The target is a lipoyl-binding domain-containing protein from Burkholderiales.

Target sequence: MSQEIEIRTDTAGTLLKIVAAPDALMSAGDDIAIMESMKMEIPLQAPAAGFIAEFFFEEGALLEEDAVLARFVLS

Starting nanobody, numbered sequentially along its chain: QVQLVESGGGLVQAGGSLRLSCAVSGRTLSDRQMGWFRQAPGKEREFVATISRRGTRTLYADSVKGRFTISRDTAKNMVFLQMNSLKIEDTALYYCAVNEYYGFYDGEYDQIYNYWGQGTQVTVSS

The two are predicted to dock like this:
């Protein structure tokens, strides 16, 4: 069975940009999305090789701390 | 360039407590997810706990929930594991680990951590 993880926010903020395409293979460190929190742009990056299976929010969404942004499948 | 050095291990009686420390040098890691893993002889390394970049979110293995607490001191570039109510099955080599990328992940899987310490031994006796 494939190993799946949740990509979560660690602070409240705005989802400025979704960078990763669903199902596209990624390398560790590739940008998944860009958040804005406290006037800073903060990337959310792939932790390892894998891909995004699903995003749960759209660009412009206001996300609370600990929101599940995406489901990521480890390769 | 990045080094993690665990300390605080030792011999302790069942029911006792220990506090592990992980000192981090090299690039700043105060803004990265960090975790603790452990490995008993003849067993696979297993997840213990993880803490978010800013210390606001933690996750624990079911076997340690309510007994272990992960924390961090960003000013000192340190992460800690407070282990209470220790059991014989907690005996293991305990590793500190860090993910160098931005985000918060489940933390259960070894492959999301890029740098590892050499471990500190915890031995729980009856």
């Amino acid at each position: 069975m494939s190993q799946e993880i949740e990509i979560r926010t660690d602070t409240a903020g705005t989802l400025l940009k979704i960078v990763a395409a669903p199902d596209a293979l990624m390398s560790a460190g590739d940008d998944i999305a860009i958040m804005e929190s406290m006037k800073m742009e903060i990337p959310l990056q792939a932790p390892a090789a894998g891909f995004i299976a699903e995003f749960f929010f759209e660009e412009g969404a206001l996300l609370e701390e600990d929101a599940v942004l995406a489901r990521f499948v480890l390769s | 360039q990045v080094q993690l050095v665990e300390s605080g291990g030792g011999l302790v009686q069942a029911g006792g407590s220990l506090r592990l420390s992980c000192a981090v040098s090299g690039r700043t890691l105060s803004d990265r997810q960090m975790g603790w893993f452990r490995q008993a002889p003849g067993k696979e390394r297993e997840f213990v706990a993880t803490i978010s970049r800013r210390g606001t979110r933690t996750l624990y293995a079911d076997s340690v929930k309510g007994r272990f607490t992960i924390s961090r001191d960003t000013a000192k570039n340190m992460v800690f594991l407070q282990m209470n109510s220790l059991k014989i099955e907690d005996t293991a080599l305990y590793y500190c680990a860090v993910n160098e990328y931005y985000g918060f992940y489940d933390g259960e899987y070894d492959q999301i951590y890029n740098y590892w310490g050499q471990g500190t031994q915890v031995t729980v006796s009856s």

All structures and outcomes described here are predictions from a structural model and have not been verified by experiment.

The first variant carries Y105R in the binder's CDR3, where the tyrosine rests against target I7 and P47 and hydrogen-bonds to the backbone of target Q45. The mutation is predicted to be very harmful. The model can no longer place the binder reliably, so no new contacts can be assigned. A flexible, charged side chain is probably a poor substitute for a ring on this nonpolar patch. The starting design is kept.

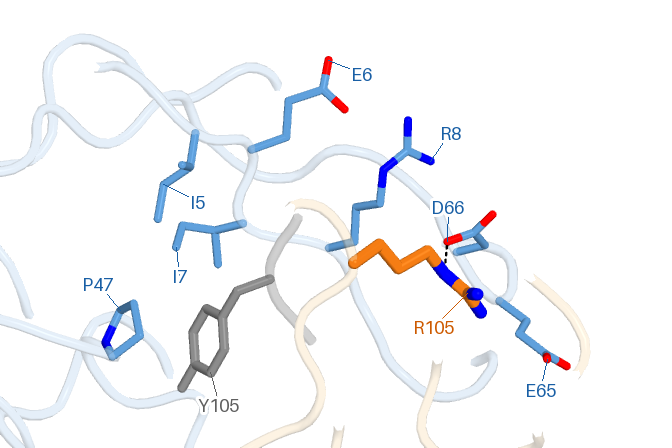
Y105R near target I7, R8 and P47, with the old side chain in gray, the new one in orange and the target's residues in blue. Only one of the repeated predictions is pictured each time, with dashes for its possible hydrogen bonds; a bond that most other predictions lack is treated as absent in the text.

The next variant combines R57I in CDR2 with Y105P. Binder R57 lies against target D66 and forms a salt bridge with it, while Y105 covers target I7 and P47. Predicted affinity falls sharply, and again no dependable binding arrangement emerges. Proline removes the aromatic ring and constrains the backbone, which may disrupt CDR3, but its effect cannot be separated from that of R57I.

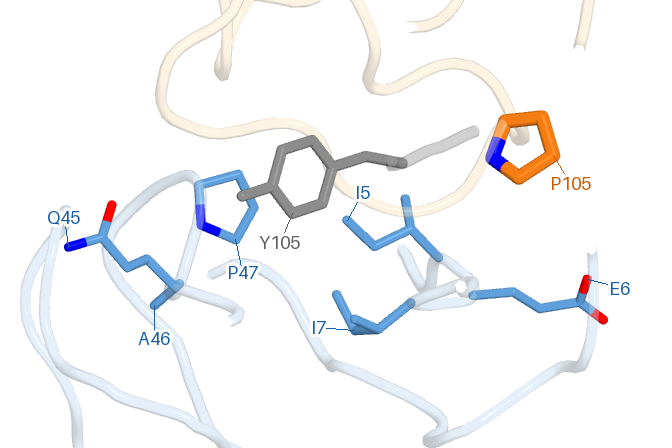
Y105P, superimposed on the earlier design's pose, beside target I5, I7, Q45 and P47.

R57L, made alone, replaces the arginine that pairs with target D66. The modelled interaction gets stronger, and this variant becomes the best design so far. The leucine lies against target E65 and D66, while binder R54 loses its hydrogen bond to target T11. An exposed salt bridge often contributes little because water competes for both charges, so a compact side chain that fits against these acidic residues may be worth more.

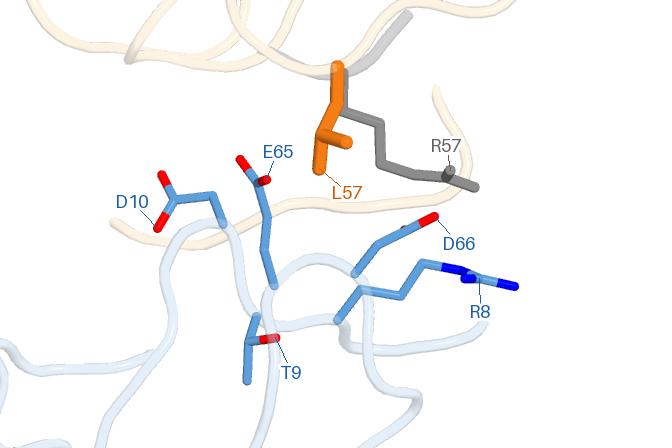
R57L with target D10, E65 and D66.

L57F then puts an aromatic ring where the leucine meets target E65 and D66. By the model, this variant is much less likely to bind. The phenylalanine only grazes D66, suggesting that the larger, rigid group cannot settle where leucine does. Binder F104 gains contact with target D10, and binder D106 gains packing and a backbone hydrogen bond with target E6, but these do not compensate. L57 stays.

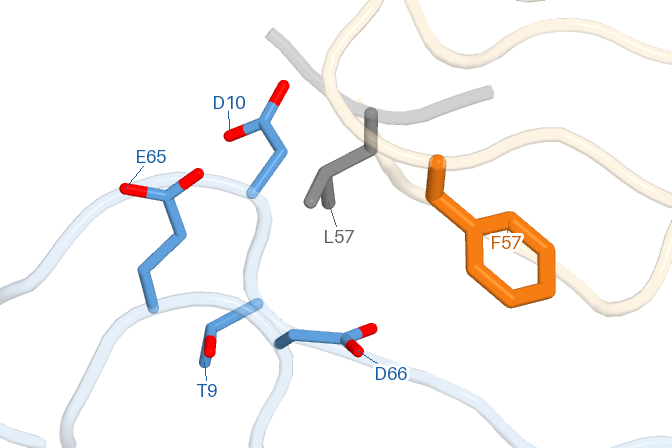
L57F beside target D10, E65 and D66.

Y105M replaces a tyrosine that, in the best design so far, touches target I5, I7 and P47 and bonds to the Q45 backbone. The modelled interaction becomes far weaker, and the binder's position on the target is left uncertain. Methionine is nonpolar but has neither ring nor hydroxyl, so hydrophobic character alone appears insufficient here.

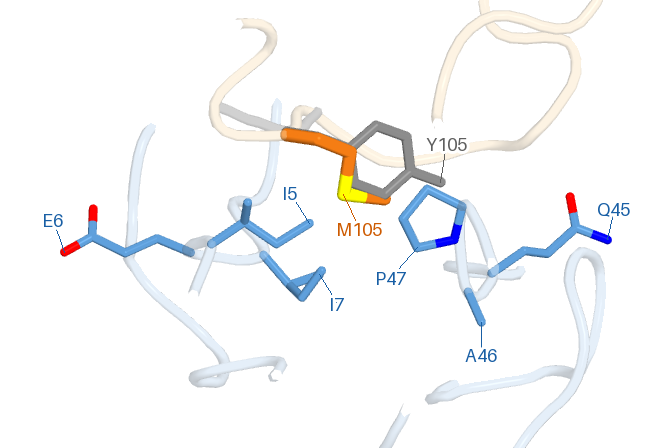
Y105M among target I5, I7, Q45 and P47.

Another variant pairs S52N in CDR2 with D106S in CDR3. Binder S52 makes only glancing contact with target D10. Binder D106 touches target I5 and hydrogen-bonds to the backbone of target E6, close to that glutamate's negative charge. The pair is predicted to be helpful, and both mutations are carried forward. N52 rests against D10, and S106 bonds to the E6 backbone through both its own backbone and its hydroxyl. Binder Y102 also gains packing with target Q45, as do binder Y109 and I112 with target L74. Relief of charge repulsion plausibly lets CDR3 sit better along the target strand, although neither mutation is tested alone.

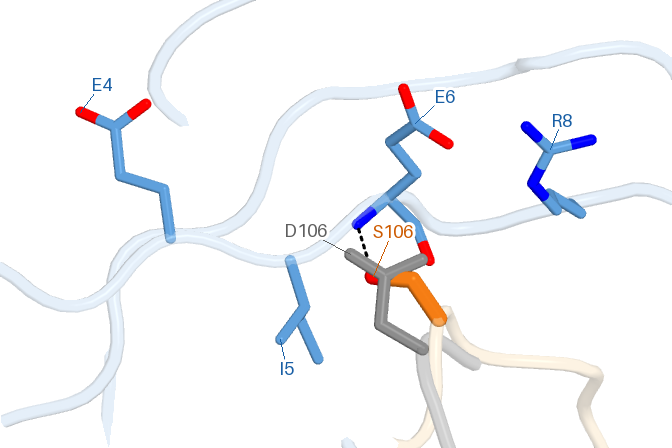
D106S alongside target E4, I5, E6 and R8.

Y102W enlarges a binder residue that lies over target P43 and Q45 and shares backbone hydrogen bonding with Q45. Predicted affinity falls, so the tyrosine is retained. Tryptophan keeps the same contacts, and binder S106 even adds a hydrogen bond to target E6. The contacts therefore do not explain the loss, though the bulkier ring may be harder to accommodate.

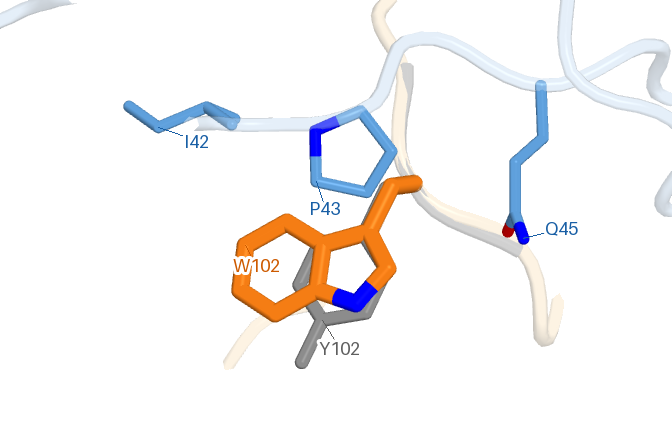
Y102W with target I42, P43 and Q45.

F104L and I112L are introduced together in CDR3. Binder F104 lies along target R8, with a hydrogen bond between their backbones, and binder I112 touches target P47 and L74. The combination is predicted to be strongly harmful and is dropped. Both leucines preserve the earlier contacts, with L104 also reaching target D10 and L112 reaching target I5, so the contacts give no clear reason. Losing a flat aromatic face against the arginine may matter, as may the altered branching at position 112.

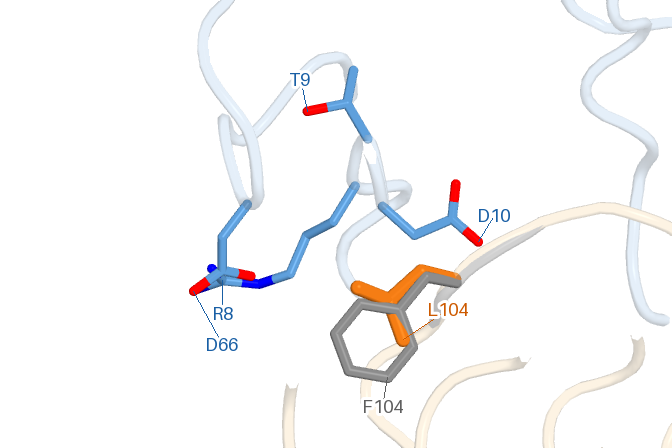
F104L next to target R8, D10 and D66.

Y105K substitutes lysine for the tyrosine that spans target I5, I7 and P47 and bonds to the Q45 backbone. Predicted affinity drops steeply. The lysine is modelled with the same partners, but CDR2 loosens: binder N52 loses contact with target D10, binder R53 loses its salt bridge to D10, and binder L57 no longer touches target E65. Placing a charge on the nonpolar patch is probably costly even when the side chain fits.

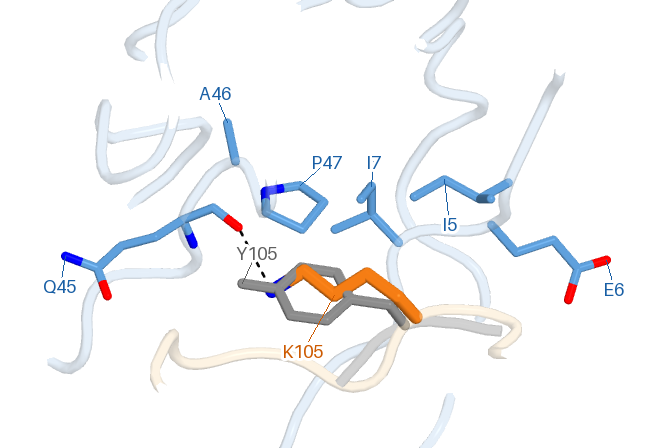
Y105K with target I5, I7, Q45 and P47.

Y105H offers the same target residues, I5, I7, Q45 and P47, a smaller and more polar ring in place of tyrosine. The model makes this variant far less likely to bind, and Y105 remains. Histidine reproduces the local contacts and binder Y101 gains one with target P47, while binder L57 parts from target E65 and binder I112 from target L74. Taken together, the substitutions at 105 suggest that the site depends on tyrosine's combination of a broad, uncharged ring and a hydroxyl at its tip.

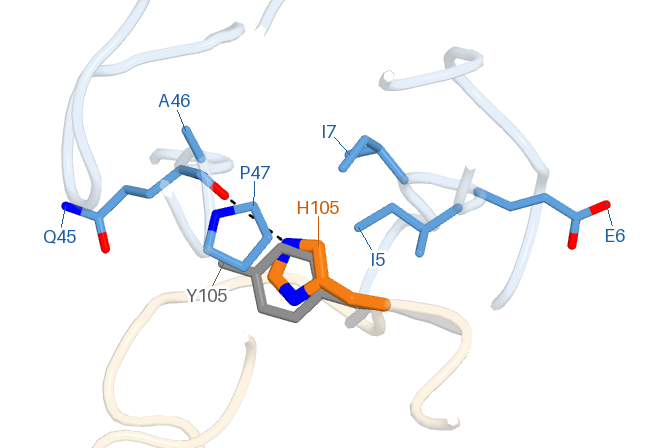
Y105H beside target I5, I7, Q45 and P47.

F104W extends the ring that lies along target R8, at a position whose backbone also bonds to that residue. Predicted affinity rises, making this the best design so far. Tryptophan preserves the interactions with R8, reaches target D10 and hydrogen-bonds to target D66. The likely advantage is that the indole keeps an aromatic face against the arginine while supplying an NH donor that phenylalanine lacks.

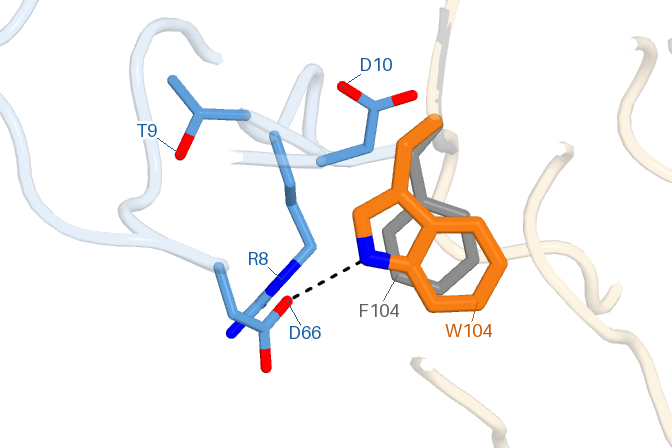
F104W among target R8, T9, D10 and D66.

On this background, S106L is combined with Y109R. Binder S106 hydrogen-bonds to the backbone of target E6, and binder Y109 rests on target Q3, I5 and L74. The pair is predicted to be harmless but brings no clear gain, and it is not adopted. L106 keeps the backbone pairing with E6, gives up the hydroxyl's bond and touches target R8. R109 contacts target M1, S2 and L74 and hydrogen-bonds to Q3. Other contacts shift, with target I5 now met by binder I112 instead of Y105. Both positions may be tolerant, or a gain at one may offset a loss at the other.

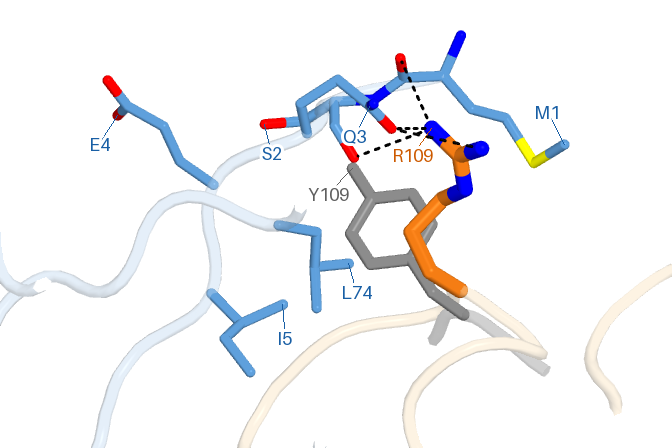
Y109R near target M1, S2, Q3, I5 and L74.

The next variant carries L57R and W104Y. Binder L57 now touches target D10, E65 and D66, while W104 lies against target R8 and D10 and bonds to D66. The modelled interaction weakens greatly, and neither mutation is kept. R57 forms salt bridges with E65 and D66, whereas Y104 holds on to R8 but loses D10 and D66. Both mutations remove residues that were favorable when introduced singly, so both may contribute. The added charge pairing is apparently not enough to make up for them.

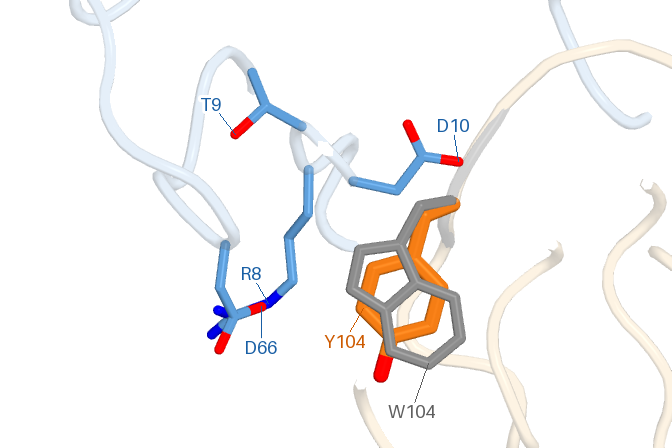
W104Y with target R8, D10 and D66.

Y102F removes the hydroxyl from the binder ring that covers target P43 and Q45. Predicted affinity is essentially unchanged, and the design keeps its tyrosine. Phenylalanine makes the same packing contacts and the same hydrogen bonds to Q45. Because those bonds use the binder's backbone, the hydroxyl seems dispensable, and the contrast with tryptophan points to ring size as the more important property.

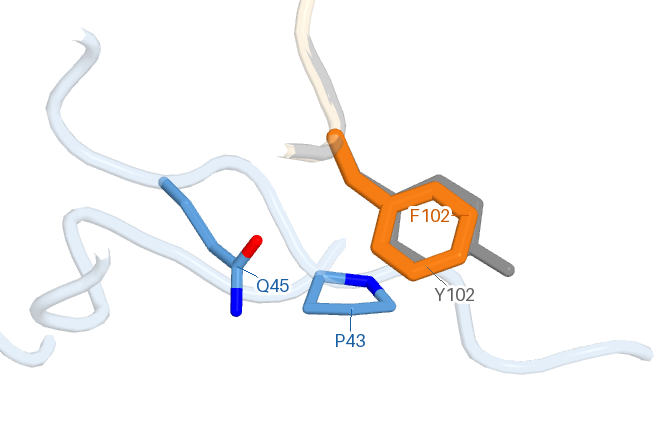
Y102F against target P43 and Q45.

I112E places an acidic side chain where the binder's isoleucine meets target P47 and L74. By the model, the variant is less likely to bind, so I112 stays. The glutamate leaves both partners and touches target I5, which loses contact with binder Y105 and gains it with S106. A carboxylate probably prefers water to the hydrocarbon surface of proline and leucine.

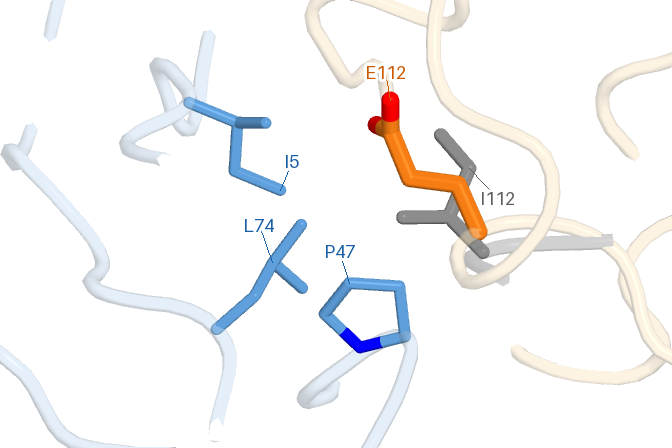
I112E with target I5, P47 and L74.

Y102P and I112Y together alter the binder ring over target P43 and Q45 and the isoleucine against target P47 and L74. This pair is predicted to be very harmful. P102 retains packing and a backbone hydrogen bond with Q45, but loses its other bonding to that residue and its contact with P43. Y112 touches target I5 and P47 but not L74, and binder Y101 exchanges target Q45 for P47. Proline lacks both an aromatic ring and a backbone NH, which could account for the loss, although the bulkier residue at 112 may share the responsibility.

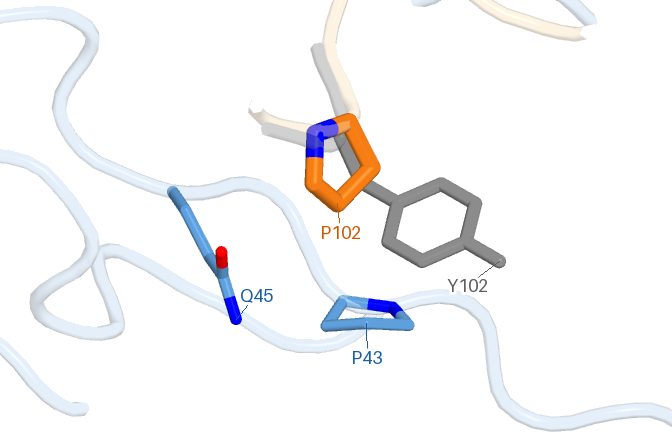
Y102P beside target P43 and Q45.

The best design overall is the one obtained with F104W, which also carries S52N, R57L and D106S. Its predicted affinity is far higher than that of the starting nanobody, and its interface is modelled with confidence.

Final sequence: QVQLVESGGGLVQAGGSLRLSCAVSGRTLSDRQMGWFRQAPGKEREFVATINRRGTLTLYADSVKGRFTISRDTAKNMVFLQMNSLKIEDTALYYCAVNEYYGWYSGEYDQIYNYWGQGTQVTVSS

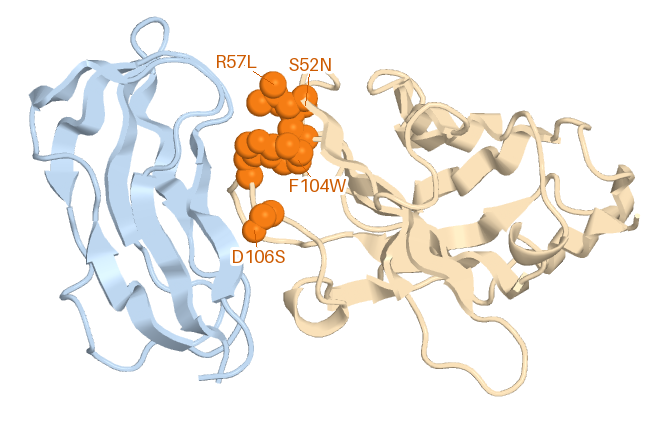
The whole final complex, with the target in pale blue, the binder in pale orange and the side chains that differ from the start as orange spheres.

The predictions favor a binder whose CDR3 pairs its backbone with the target's strands at E6, R8 and Q45 and covers the neighboring surface with well-matched rings. The clearest preference is for tyrosine at binder position 105, over target I5, I7 and P47, where no tested replacement comes close. Tryptophan is favored at 104, where it lies along target R8 and bonds to D66, and either tyrosine or phenylalanine serves at 102. Isoleucine suits position 112 against target P47 and L74. An uncharged residue appears preferable at 106 beside target E6, and 109 may accept some variation, although the evidence for these positions, as for N52, comes only from paired mutations.

In CDR2, the predictions favor leucine at 57 against target D10, E65 and D66, despite their negative charge. Binder R53 supplies a salt bridge to D10 and R54 bonds to its backbone, while in CDR3 Y101 covers target A28, G29 and Q45 and Q111 touches L74, but none of these binder residues is tested by mutation. The changes to avoid, by the model, are charged side chains on the nonpolar surfaces at 105 and 112, phenylalanine at 57, tryptophan at 102 and, less certainly, proline in place of the CDR3 aromatics.